Q: The target is a transcriptional regulator from Nannocystis that contains an XRE-family HTH domain. The structures and every change in binding discussed here are a computational model's predictions, not laboratory observations.

Target: MSEELYDLAREQYERRYMAALAQRIRAIREERGLTQQSVARAAGIASDMVSRLENGHYTSPGLRTLLRIADGMGVPLALLLPDLPGPAASPESTLLALLNSIAQRAQPHELELLLDLAKVVIGRDRP
Starting binder: SLDEAWERVDNTRFLLKLAEIFARKAGEAGKEETRRKLEAIAEEFRRLLRQAEREYERELAAAQ

In silico complex, binder last:
């Protein structure tokens, strides 16, 4: 498996993890009746930082920033961390898991295009 | 929902990157017909990505 495909799989897992973390922050904040601005104020961070994190425009928060957000919402940091399965032991298994997850959620047209991709990449005449 | 829209963007971007990587590798191997087919597939994923990104922006605006 090429280094390029390995990097793609790792980056994709990281993006999914940060999206899940953002979703948890939003869920906890809404459950507690807090606004994005009130959490940012209590955390001592820029007023739009919580919004950018929740909306996927801030994908690399530092641990200290996450601690401050957790404190601002009155919860331990651990509650923000999603229980997302880690990448598989190999890059090939990680790519396979990603493709399977995508295929399960794809609309019919997207599945046809994915099949076209697969036929070209691995396909040959099959008598 | 906003989460579903984000996921569609993310999935489509991943598939586009795959098609682009394999198209480049086919070109490096001298397989020009294969490269052209993969580039055509990549262009379809680019179209789908732009559509998904517009849907995501609409969901984001509705959530604010």
């Amino acid at each position: 498996m090429s280094e390029e495909l390995y990097d793609l799989a790792r980056e994709q897992y990281e993006r999914r993890y940060m999206a899940a973390l953002a979703q948890r922050i939003r869920a906890i904040r809404e459950e507690r009746g807090l606004t994005q601005q009130s959490v940012a104020r209590a955390a001592g961070i820029a007023s739009d930082m919580v919004s950018r994190l929740e909306n996927g425009h801030y994908t690399s928060p530092g641990l200290r920033t996450l601690l401050r957000i957790a404190d601002g919402m009155g919860v331990p940091l651990a509650l923000l961390l999603p229980d997302l399965p880690g990448p598989a032991a190999s890059p090939e298994s990680t790519l396979l898991a990603l493709l399977n997850s995508i295929a399960q959620r794809a609309q019919p047209h997207e599945l046809e295009l994915l099949l076209d991709l697969a036929k070209v990449v691995i396909g040959r005449d099959r008598p | 929902s906003l989460d579903e829209a984000w996921e569609r963007v993310d999935n489509t971007r991943f598939l586009l990157k795959l098609a682009e990587i394999f198209a480049r590798k086919a070109g490096e191997a001298g397989k020009e017909e294969t490269r052209r087919k993969l580039e055509a597939i990549a262009e379809e994923f680019r179209r789908l990505l732009r559509q998904a990104e517009r849907e995501y922006e609409r969901e984001l605006a509705a959530a604010q």

Take the design E7K with R13N, both on the binder's first helix. Glu7 contacts the target's Arg105 and forms a salt bridge with it; Arg13 has no steady target contact. True or false: compared with the incumbent, which is the starting binder, this pair changes predicted binding very little?

A: False; predicted binding deteriorates, and the starting binder remains the incumbent. Lys7 keeps only a marginal contact with Arg105, and Asn13 only grazes the target's Arg15. Elsewhere, the binder's Asp3 gains a hydrogen bond to the target's Gln23. A likely reason is charge: Lys7 puts a positive group where a negative one had paired with an arginine.

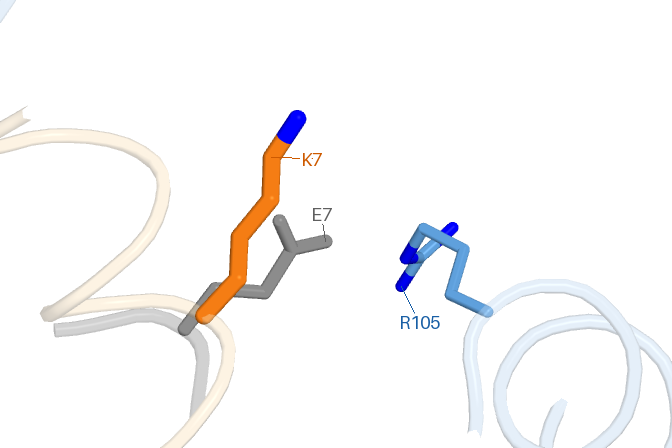
Close-up of E7K, with the old side chain gray, the new one orange and the target's Arg105 blue. Throughout, dashed lines are the polar contacts of just the one model drawn; the text counts only contacts that most of the models share.

Q: Now L18W on the first helix with L48Q on the second. Leu18 sits against the target's Leu8, and Leu48 against its His109. Can this pair be regarded as beneficial for the predicted engagement of the target?

A: No, it is detrimental, and by a large margin in the predictions. The incumbent stays. Neither new side chain can be placed reliably, so there are no new contacts to interpret. One plausible inference is that Trp18 is too bulky for a spot that held a leucine, while Gln48 brings polarity to a greasy position, but the two effects can't be separated.

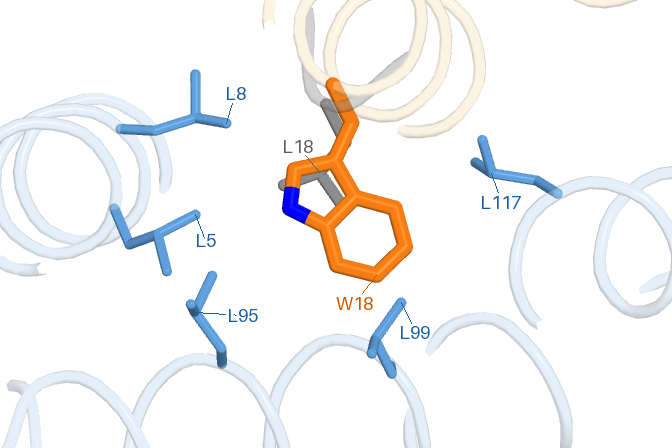
Close-up of L18W beside the target's Leu5, Leu8, Leu95, Leu99 and Leu117.

Q: Next, D10Y and F22I, both on the first helix. Asp10 has a salt bridge with the target's Arg15 and hydrogen bonds to Gln12, one of them from its own backbone. Phe22 lies against the target's Leu5 and Val121. Will this design let the binder engage the target more strongly?

A: No, less strongly, according to the predictions, so the incumbent is unchanged. Tyr10 still hydrogen-bonds to Gln12 and touches Arg15, but without a charge to pair with it. Ile22 keeps Val121 and loses Leu5. The binder's Lys17 gains a salt bridge with Glu11, while its Asn11 loses a hydrogen bond to Arg16. The missing negative charge beside Arg15 probably contributes, though the smaller side chain at 22 may too.

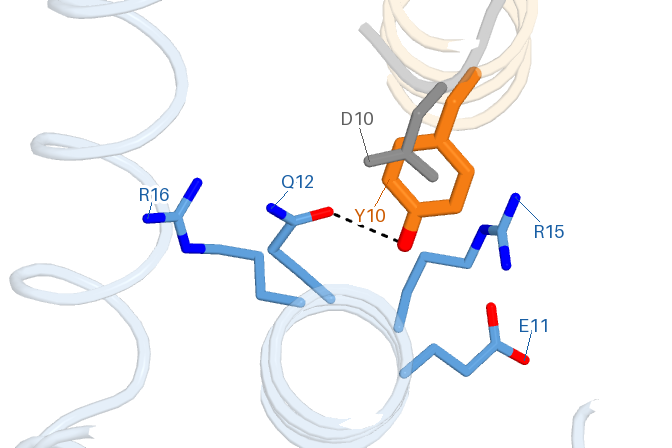
Close-up of D10Y with the target's Glu11, Gln12, Arg15 and Arg16.

Q: Consider E7W with K17Y. Glu7 again starts from its salt bridge with the target's Arg105, and Lys17 rests on the target's Leu8. Does this design impair predicted binding?

A: Yes, binding is predicted to be impaired, and the incumbent holds. Yet Trp7 reaches more of the target than Glu7 did: Arg16, Ala20, Gln23 and Arg105, with a hydrogen bond to Gln23. Tyr17 still sits on Leu8. The lost charge pairs, at 7 with Arg105 and at 17 as a positive group, are possible costs, but the contacts alone don't explain the result.

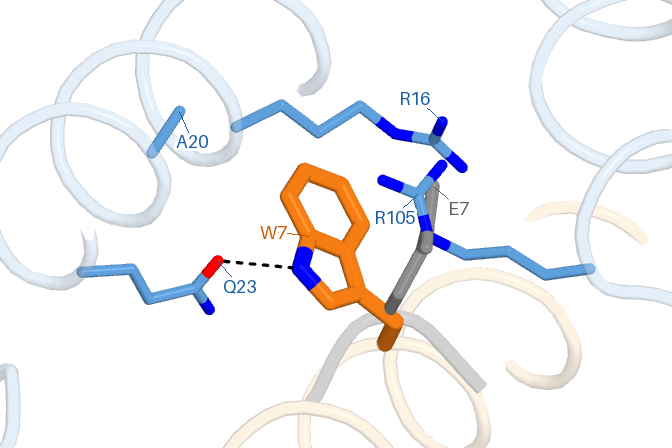
Close-up of E7W with the target's Arg16, Ala20, Gln23 and Arg105.

Q: Then T12S on the first helix with T34K near the start of the second. Thr12 has no steady contact, and Thr34 makes only a passing one with the target's Val120. Would this be considered an affinity-maturing change?

A: Yes, it is predicted to mature affinity, and the design becomes the incumbent. Ser12 still has no steady contact. Lys34 lies along Val120 and Val121 and hydrogen-bonds to the backbone of Val121. The longer side chain, with both a greasy stretch and a polar end, plausibly accounts for the gain, although no variant tests it apart from T12S.

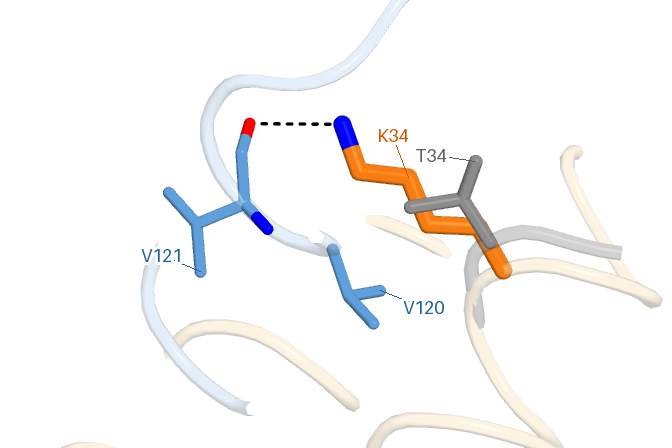
Close-up of T34K with the target's Val120 and Val121.

Q: On that new incumbent, take F14D and L60Y. Phe14, on the first helix, touches the target's Leu8, Gln12, Leu95, Leu98, Leu99 and Ile102. Leu60, near the end of the second, touches Asn55. Compare this variant with the incumbent: which is predicted to bind the target more tightly?

A: The variant, so it becomes the incumbent. Asp14 gives up most of the greasy contacts, keeps Ile102, and forms salt bridges with the target's Arg15 and Arg105. Tyr60 still contacts Asn55. The binder's Asp3 and Asp10 also gain salt bridges, with Arg26 and Arg105 respectively. A negative charge plausibly suits this arginine-rich patch, but the share due to Tyr60 is unknown.

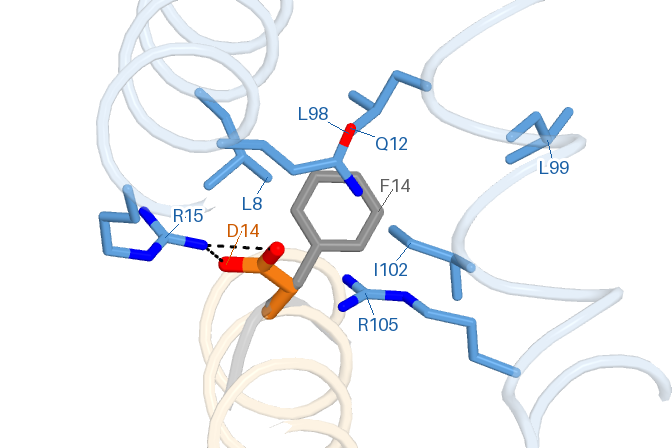
Close-up of F14D with the target's Leu8, Gln12, Arg15, Leu98, Leu99, Ile102 and Arg105.

Q: Now E7R with L15R. Glu7 holds its salt bridge with the target's Arg105; Leu15 sits against Ile102, Glu110 and Leu114. True or false: compared with the incumbent, this changes predicted binding very little?

A: False; predicted binding deteriorates, and the incumbent stays. Arg15 of the binder does find partners: a salt bridge with the target's Glu110 and hydrogen bonds to the backbone of Ile102 and Gln104. Arg7, however, lies close to the target's Arg16 and Arg105, and the binder's Asp3 and Asp10 lose salt bridges. Repulsion between like charges around position 7 is a reasonable suspect.

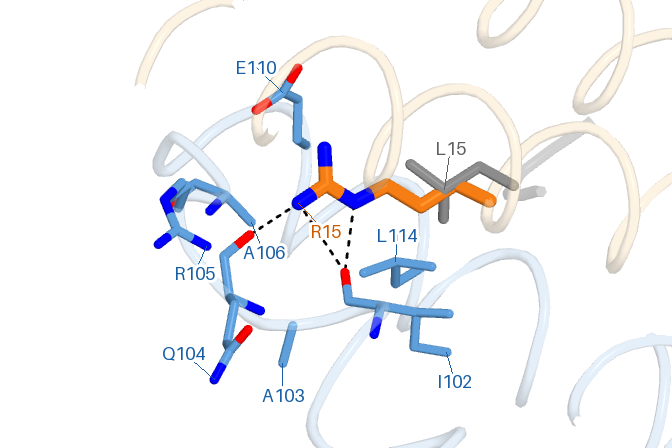
Close-up of L15R with the target's Ile102, Ala103, Gln104, Arg105, Ala106, Glu110 and Leu114.

Q: What of W6Q with R8S, on the first helix? Trp6 covers the target's Arg15 and Ala19, and Arg8 touches Gln107. Can this design be regarded as beneficial for predicted engagement?

A: No, it is inconsequential in the predictions, and the incumbent is kept. Gln6 has only a slight contact with His57, and Ser8 has none that lasts. The binder's Asp10 also loses its salt bridges with Arg15 and Arg105, while Glu7 and Ile21 pick up contacts with Arg105 and Leu5. On contacts alone a loss would seem likelier, so the flat result is unexplained.

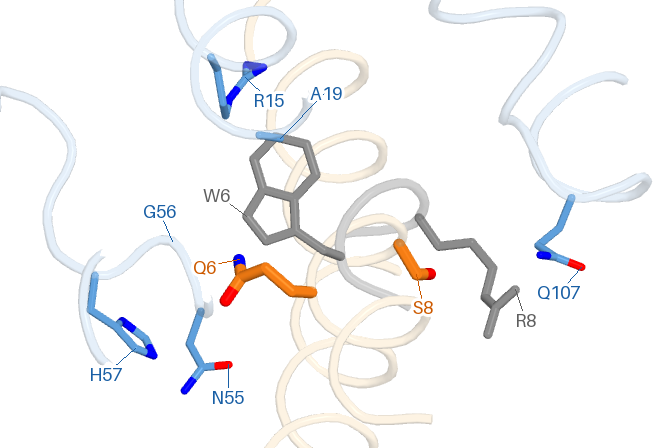
Close-up of W6Q and R8S with the target's Arg15, Ala19, Asn55, Gly56, His57 and Gln107.

Q: Turn to the second helix, with E44R and L48V. Glu44 touches the target's Leu113, and Leu48 only brushes Glu110 and Leu113. Will this design engage the target more strongly?

A: No, about as strongly, by prediction; the incumbent stays. Arg44 keeps Leu113 and adds a salt bridge with the target's Asp116, and Val48 settles against His109 and Glu110. These look like gains, yet no benefit is predicted, and the contacts don't say why.

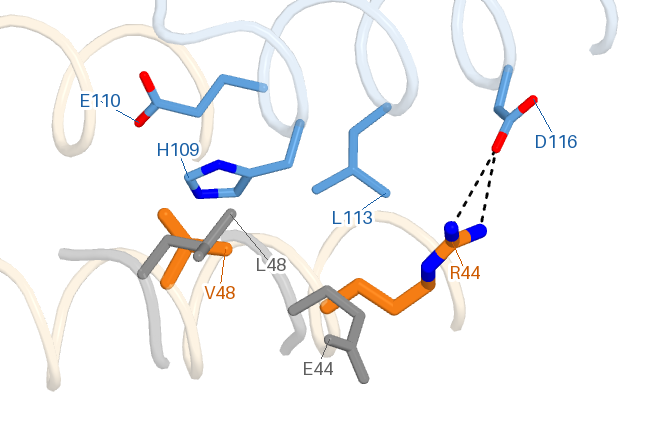
Close-up of L48V and E44R with the target's His109, Glu110, Leu113 and Asp116.

Q: Back on the first helix, D10E with S12N. Asp10 forms salt bridges with the target's Arg15 and Arg105, and Ser12 now hydrogen-bonds to Glu110. Does this design impair predicted binding?

A: Yes, binding is predicted to be impaired, so the incumbent remains. Glu10 keeps the salt bridge with Arg15 but not the one with Arg105, and Asn12 keeps the hydrogen bond to Glu110. The binder's Asp3 loses its contacts with Gln23 and Arg26. Even with the charge preserved, the longer side chain at 10 may fit the arginines less well, though S12N could also matter.

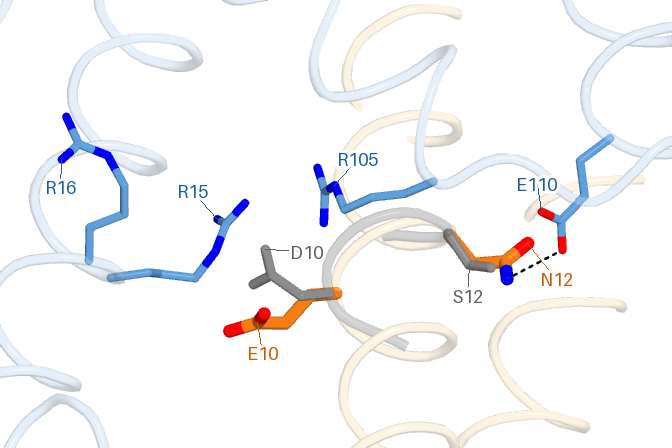
Close-up of D10E and S12N with the target's Arg15, Arg16, Arg105 and Glu110.

Q: Take K17Q with F45W. Lys17 rests on the target's Leu8 and pairs with Glu11, though it is also close to the like-charged Arg15. Phe45, on the second helix, sits on Leu113. Would this be considered an affinity-maturing change?

A: No, it is predicted to erode affinity, and the incumbent holds. Gln17 keeps Leu8 but can't form a salt bridge with Glu11. Trp45 spreads over Leu113, Leu114 and Leu117. The binder's Glu7 loses its salt bridge with Arg105, while Arg8 gains one with Glu110. The lost charge at 17 is one possible cause; the larger ring at 45 is another.

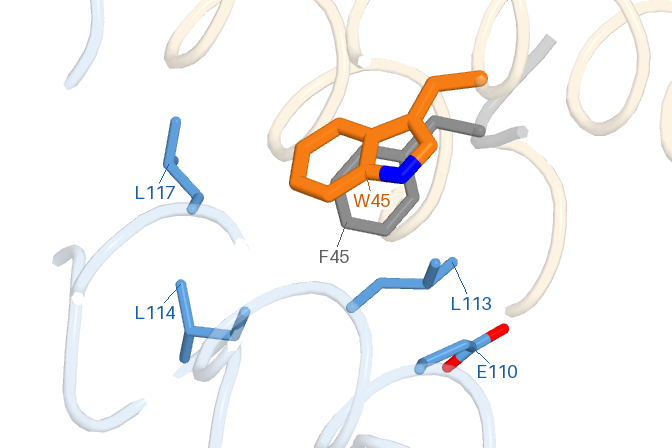
Close-up of F45W with the target's Glu110, Leu113, Leu114 and Leu117.

Q: Now D3H with Y60K, close to opposite ends of the binder's sequence. Asp3 contacts the target's Gln23 and has a salt bridge with Arg26; Tyr60 contacts Asn55. Compare this variant with the incumbent: which is predicted to bind more tightly?

A: Neither; they look equivalent in the predictions, and the incumbent is kept. His3 stays on Gln23 and hydrogen-bonds to it, but loses Arg26. Lys60 has little more than a glancing contact with His57. The new hydrogen bond may offset some of the lost charge pairing.

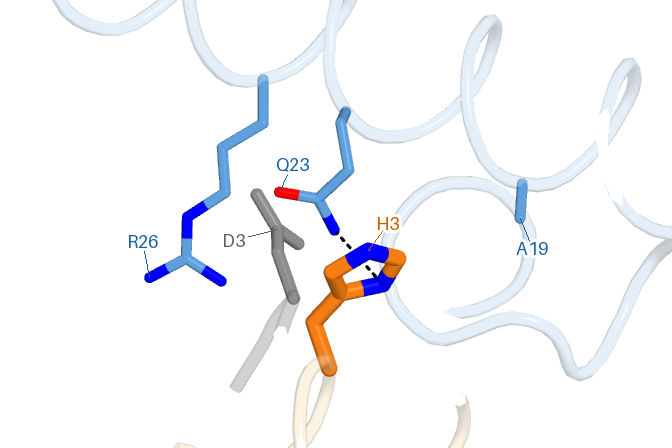
Close-up of D3H with the target's Ala19, Gln23 and Arg26.

Q: Consider two second-helix replacements, F45L and Y56W. Phe45 sits on the target's Leu113. Tyr56 contacts His57 and hydrogen-bonds to it and to the backbone of Asn55. True or false: compared with the incumbent, this design changes predicted binding very little?

A: True, and the incumbent stays. Leu45 keeps the contact with Leu113, as one greasy side chain replacing another might. Trp56 has no steady contact at all, so the hydrogen bonds of Tyr56 appear to matter less than they look, unless F45L makes up for them.

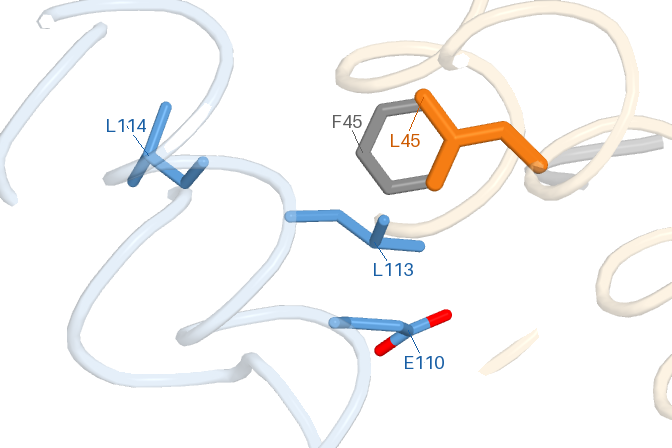
Close-up of F45L with the target's Glu110, Leu113 and Leu114.

Q: Next, D3W with F45Y. Asp3 starts from Gln23 and its salt bridge with Arg26, Phe45 from Leu113. Can this design be regarded as beneficial for predicted engagement?

A: No, it is inconsequential by prediction, and the incumbent is unchanged. Trp3 covers the target's Ala19, Ala22, Gln23, Asn55 and Gly56, but gives up the charge pair. Tyr45 touches Leu113 and Leu117 and hydrogen-bonds to the backbone of Leu113. Broader contact at 3 may simply be trading against the lost salt bridge.

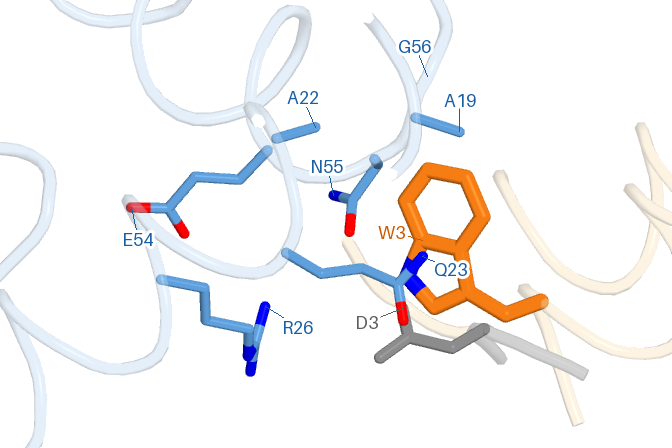
Close-up of D3W with the target's Ala19, Ala22, Gln23, Arg26, Glu54, Asn55 and Gly56.

Q: Take W6D with F45W. Trp6 lies on the target's Arg15 and Ala19, and Phe45 on Leu113. Will this design let the binder engage the target more strongly?

A: No, less strongly, according to the predictions, and the incumbent stays. Asp6 has no steady contact, despite arginines nearby. Trp45 reaches Leu113 and Leu117. The binder's Asn11 loses Ile102 and its Ser12 loses the hydrogen bond to Glu110. Losing the aromatic contact at 6 may hurt, but W6Q with R8S lost it too without a predicted penalty, so Trp45 is equally suspect.

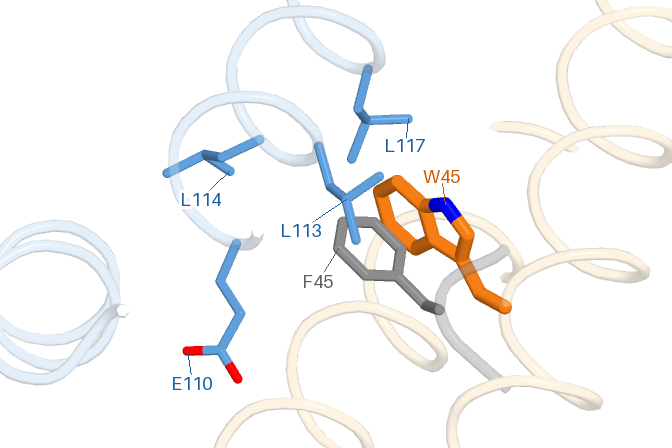
Close-up of F45W with the target's Glu110, Leu113, Leu114 and Leu117.

Q: Now E7Y with L15M on the first helix. Glu7 has its salt bridge with the target's Arg105, and Leu15 touches Ile102, Glu110 and Leu114. Does this design impair predicted binding?

A: No, it is predicted to improve binding, and it becomes the incumbent. Tyr7 contacts Arg16 and Arg105 and hydrogen-bonds to Gln23. Met15 keeps all three of Leu15's contacts. The binder's Asp10 exchanges its salt bridge with Arg105 for one with Arg16. An aromatic ring with a polar group plausibly suits this spot, but Trp7 made similar contacts in a weaker design, so the reason stays open.

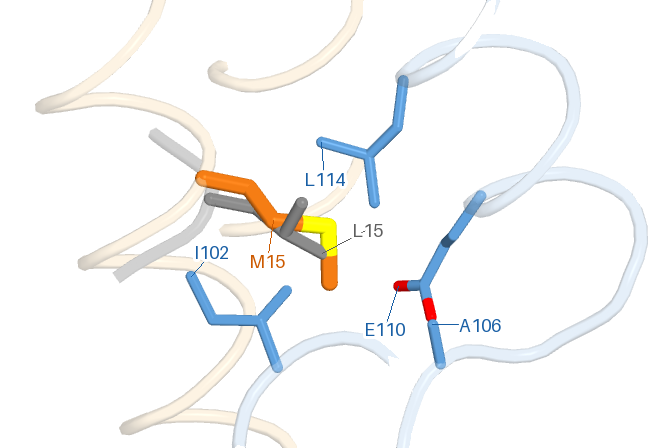
Close-up of L15M with the target's Ile102, Ala106, Glu110 and Leu114.

Q: And D3E with K25R? Asp3 contacts the target's Gln23 and pairs with Arg26, while Lys25 scarcely meets Glu4. Would this be considered an affinity-maturing change?

A: No, predicted affinity stays flat, and the incumbent is kept. Glu3 holds on to Gln23 but loses the salt bridge with Arg26. Arg25 gains one with the target's Glu4 and a hydrogen bond to Ser2. One charge pair is lost and another gained, which may be why little changes.

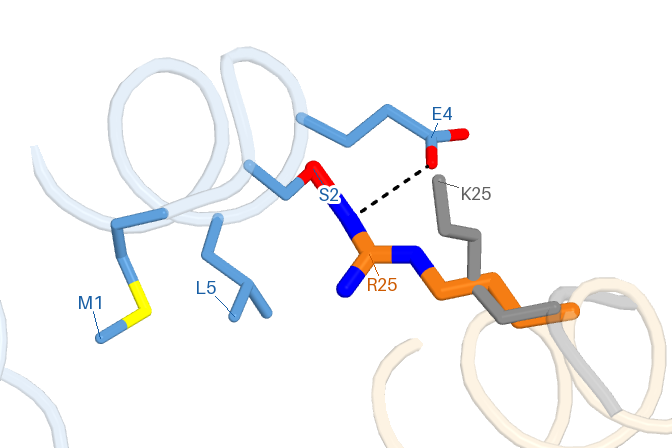
Close-up of K25R with the target's Met1, Ser2, Glu4 and Leu5.

Q: Which design is best overall, then?

A: The one that took E7Y with L15M, on top of T12S, T34K, F14D and L60Y. It is predicted to bind far more tightly than the starting binder.

Final binder: SLDEAWYRVDNSRDMLKLAEIFARKAGEAGKEEKRRKLEAIAEEFRRLLRQAEREYEREYAAAQ

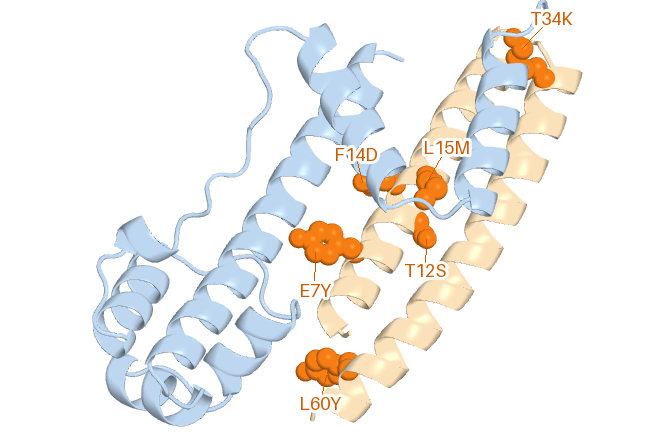
The whole final complex, with the target pale blue, the binder pale orange and the side chains that differ from the start shown as orange spheres.

Q: What does this target want from a binder?

A: On the first helix, the predictions favor negative charge facing the target's arginines. Asp10 pairs with Arg15 and Arg16, and both designs that replaced it, with Tyr or Glu, were predicted to be weaker. Asp14 arrived in an improved design. At 7, tyrosine is favored; lysine and arginine appeared only in weaker designs, as did tryptophan. Position 15 suits a greasy side chain such as methionine, while arginine there came with a predicted loss.

Greasy contacts matter as well. Leu18, Ile21 and Phe22 meet the target's Leu5, Leu8 and Val121, and Leu38, Ile41 and Phe45 meet Val120 and the leucines around 113. The predictions advise against Trp18 together with Gln48, the heaviest loss of all. At 45, Leu and Tyr were tolerated, whereas Trp was present in two weaker designs. Lys34 is favored beside Val120.

Some positions look forgiving: 3 accepted His, Trp and Glu with little predicted change, and 60 accepted Lys. Extra contacts are no guarantee either, since Arg44 and Arg25 each added a salt bridge without a predicted gain. Because the replacements were made in pairs, these preferences are leads for single-change tests, not settled rules.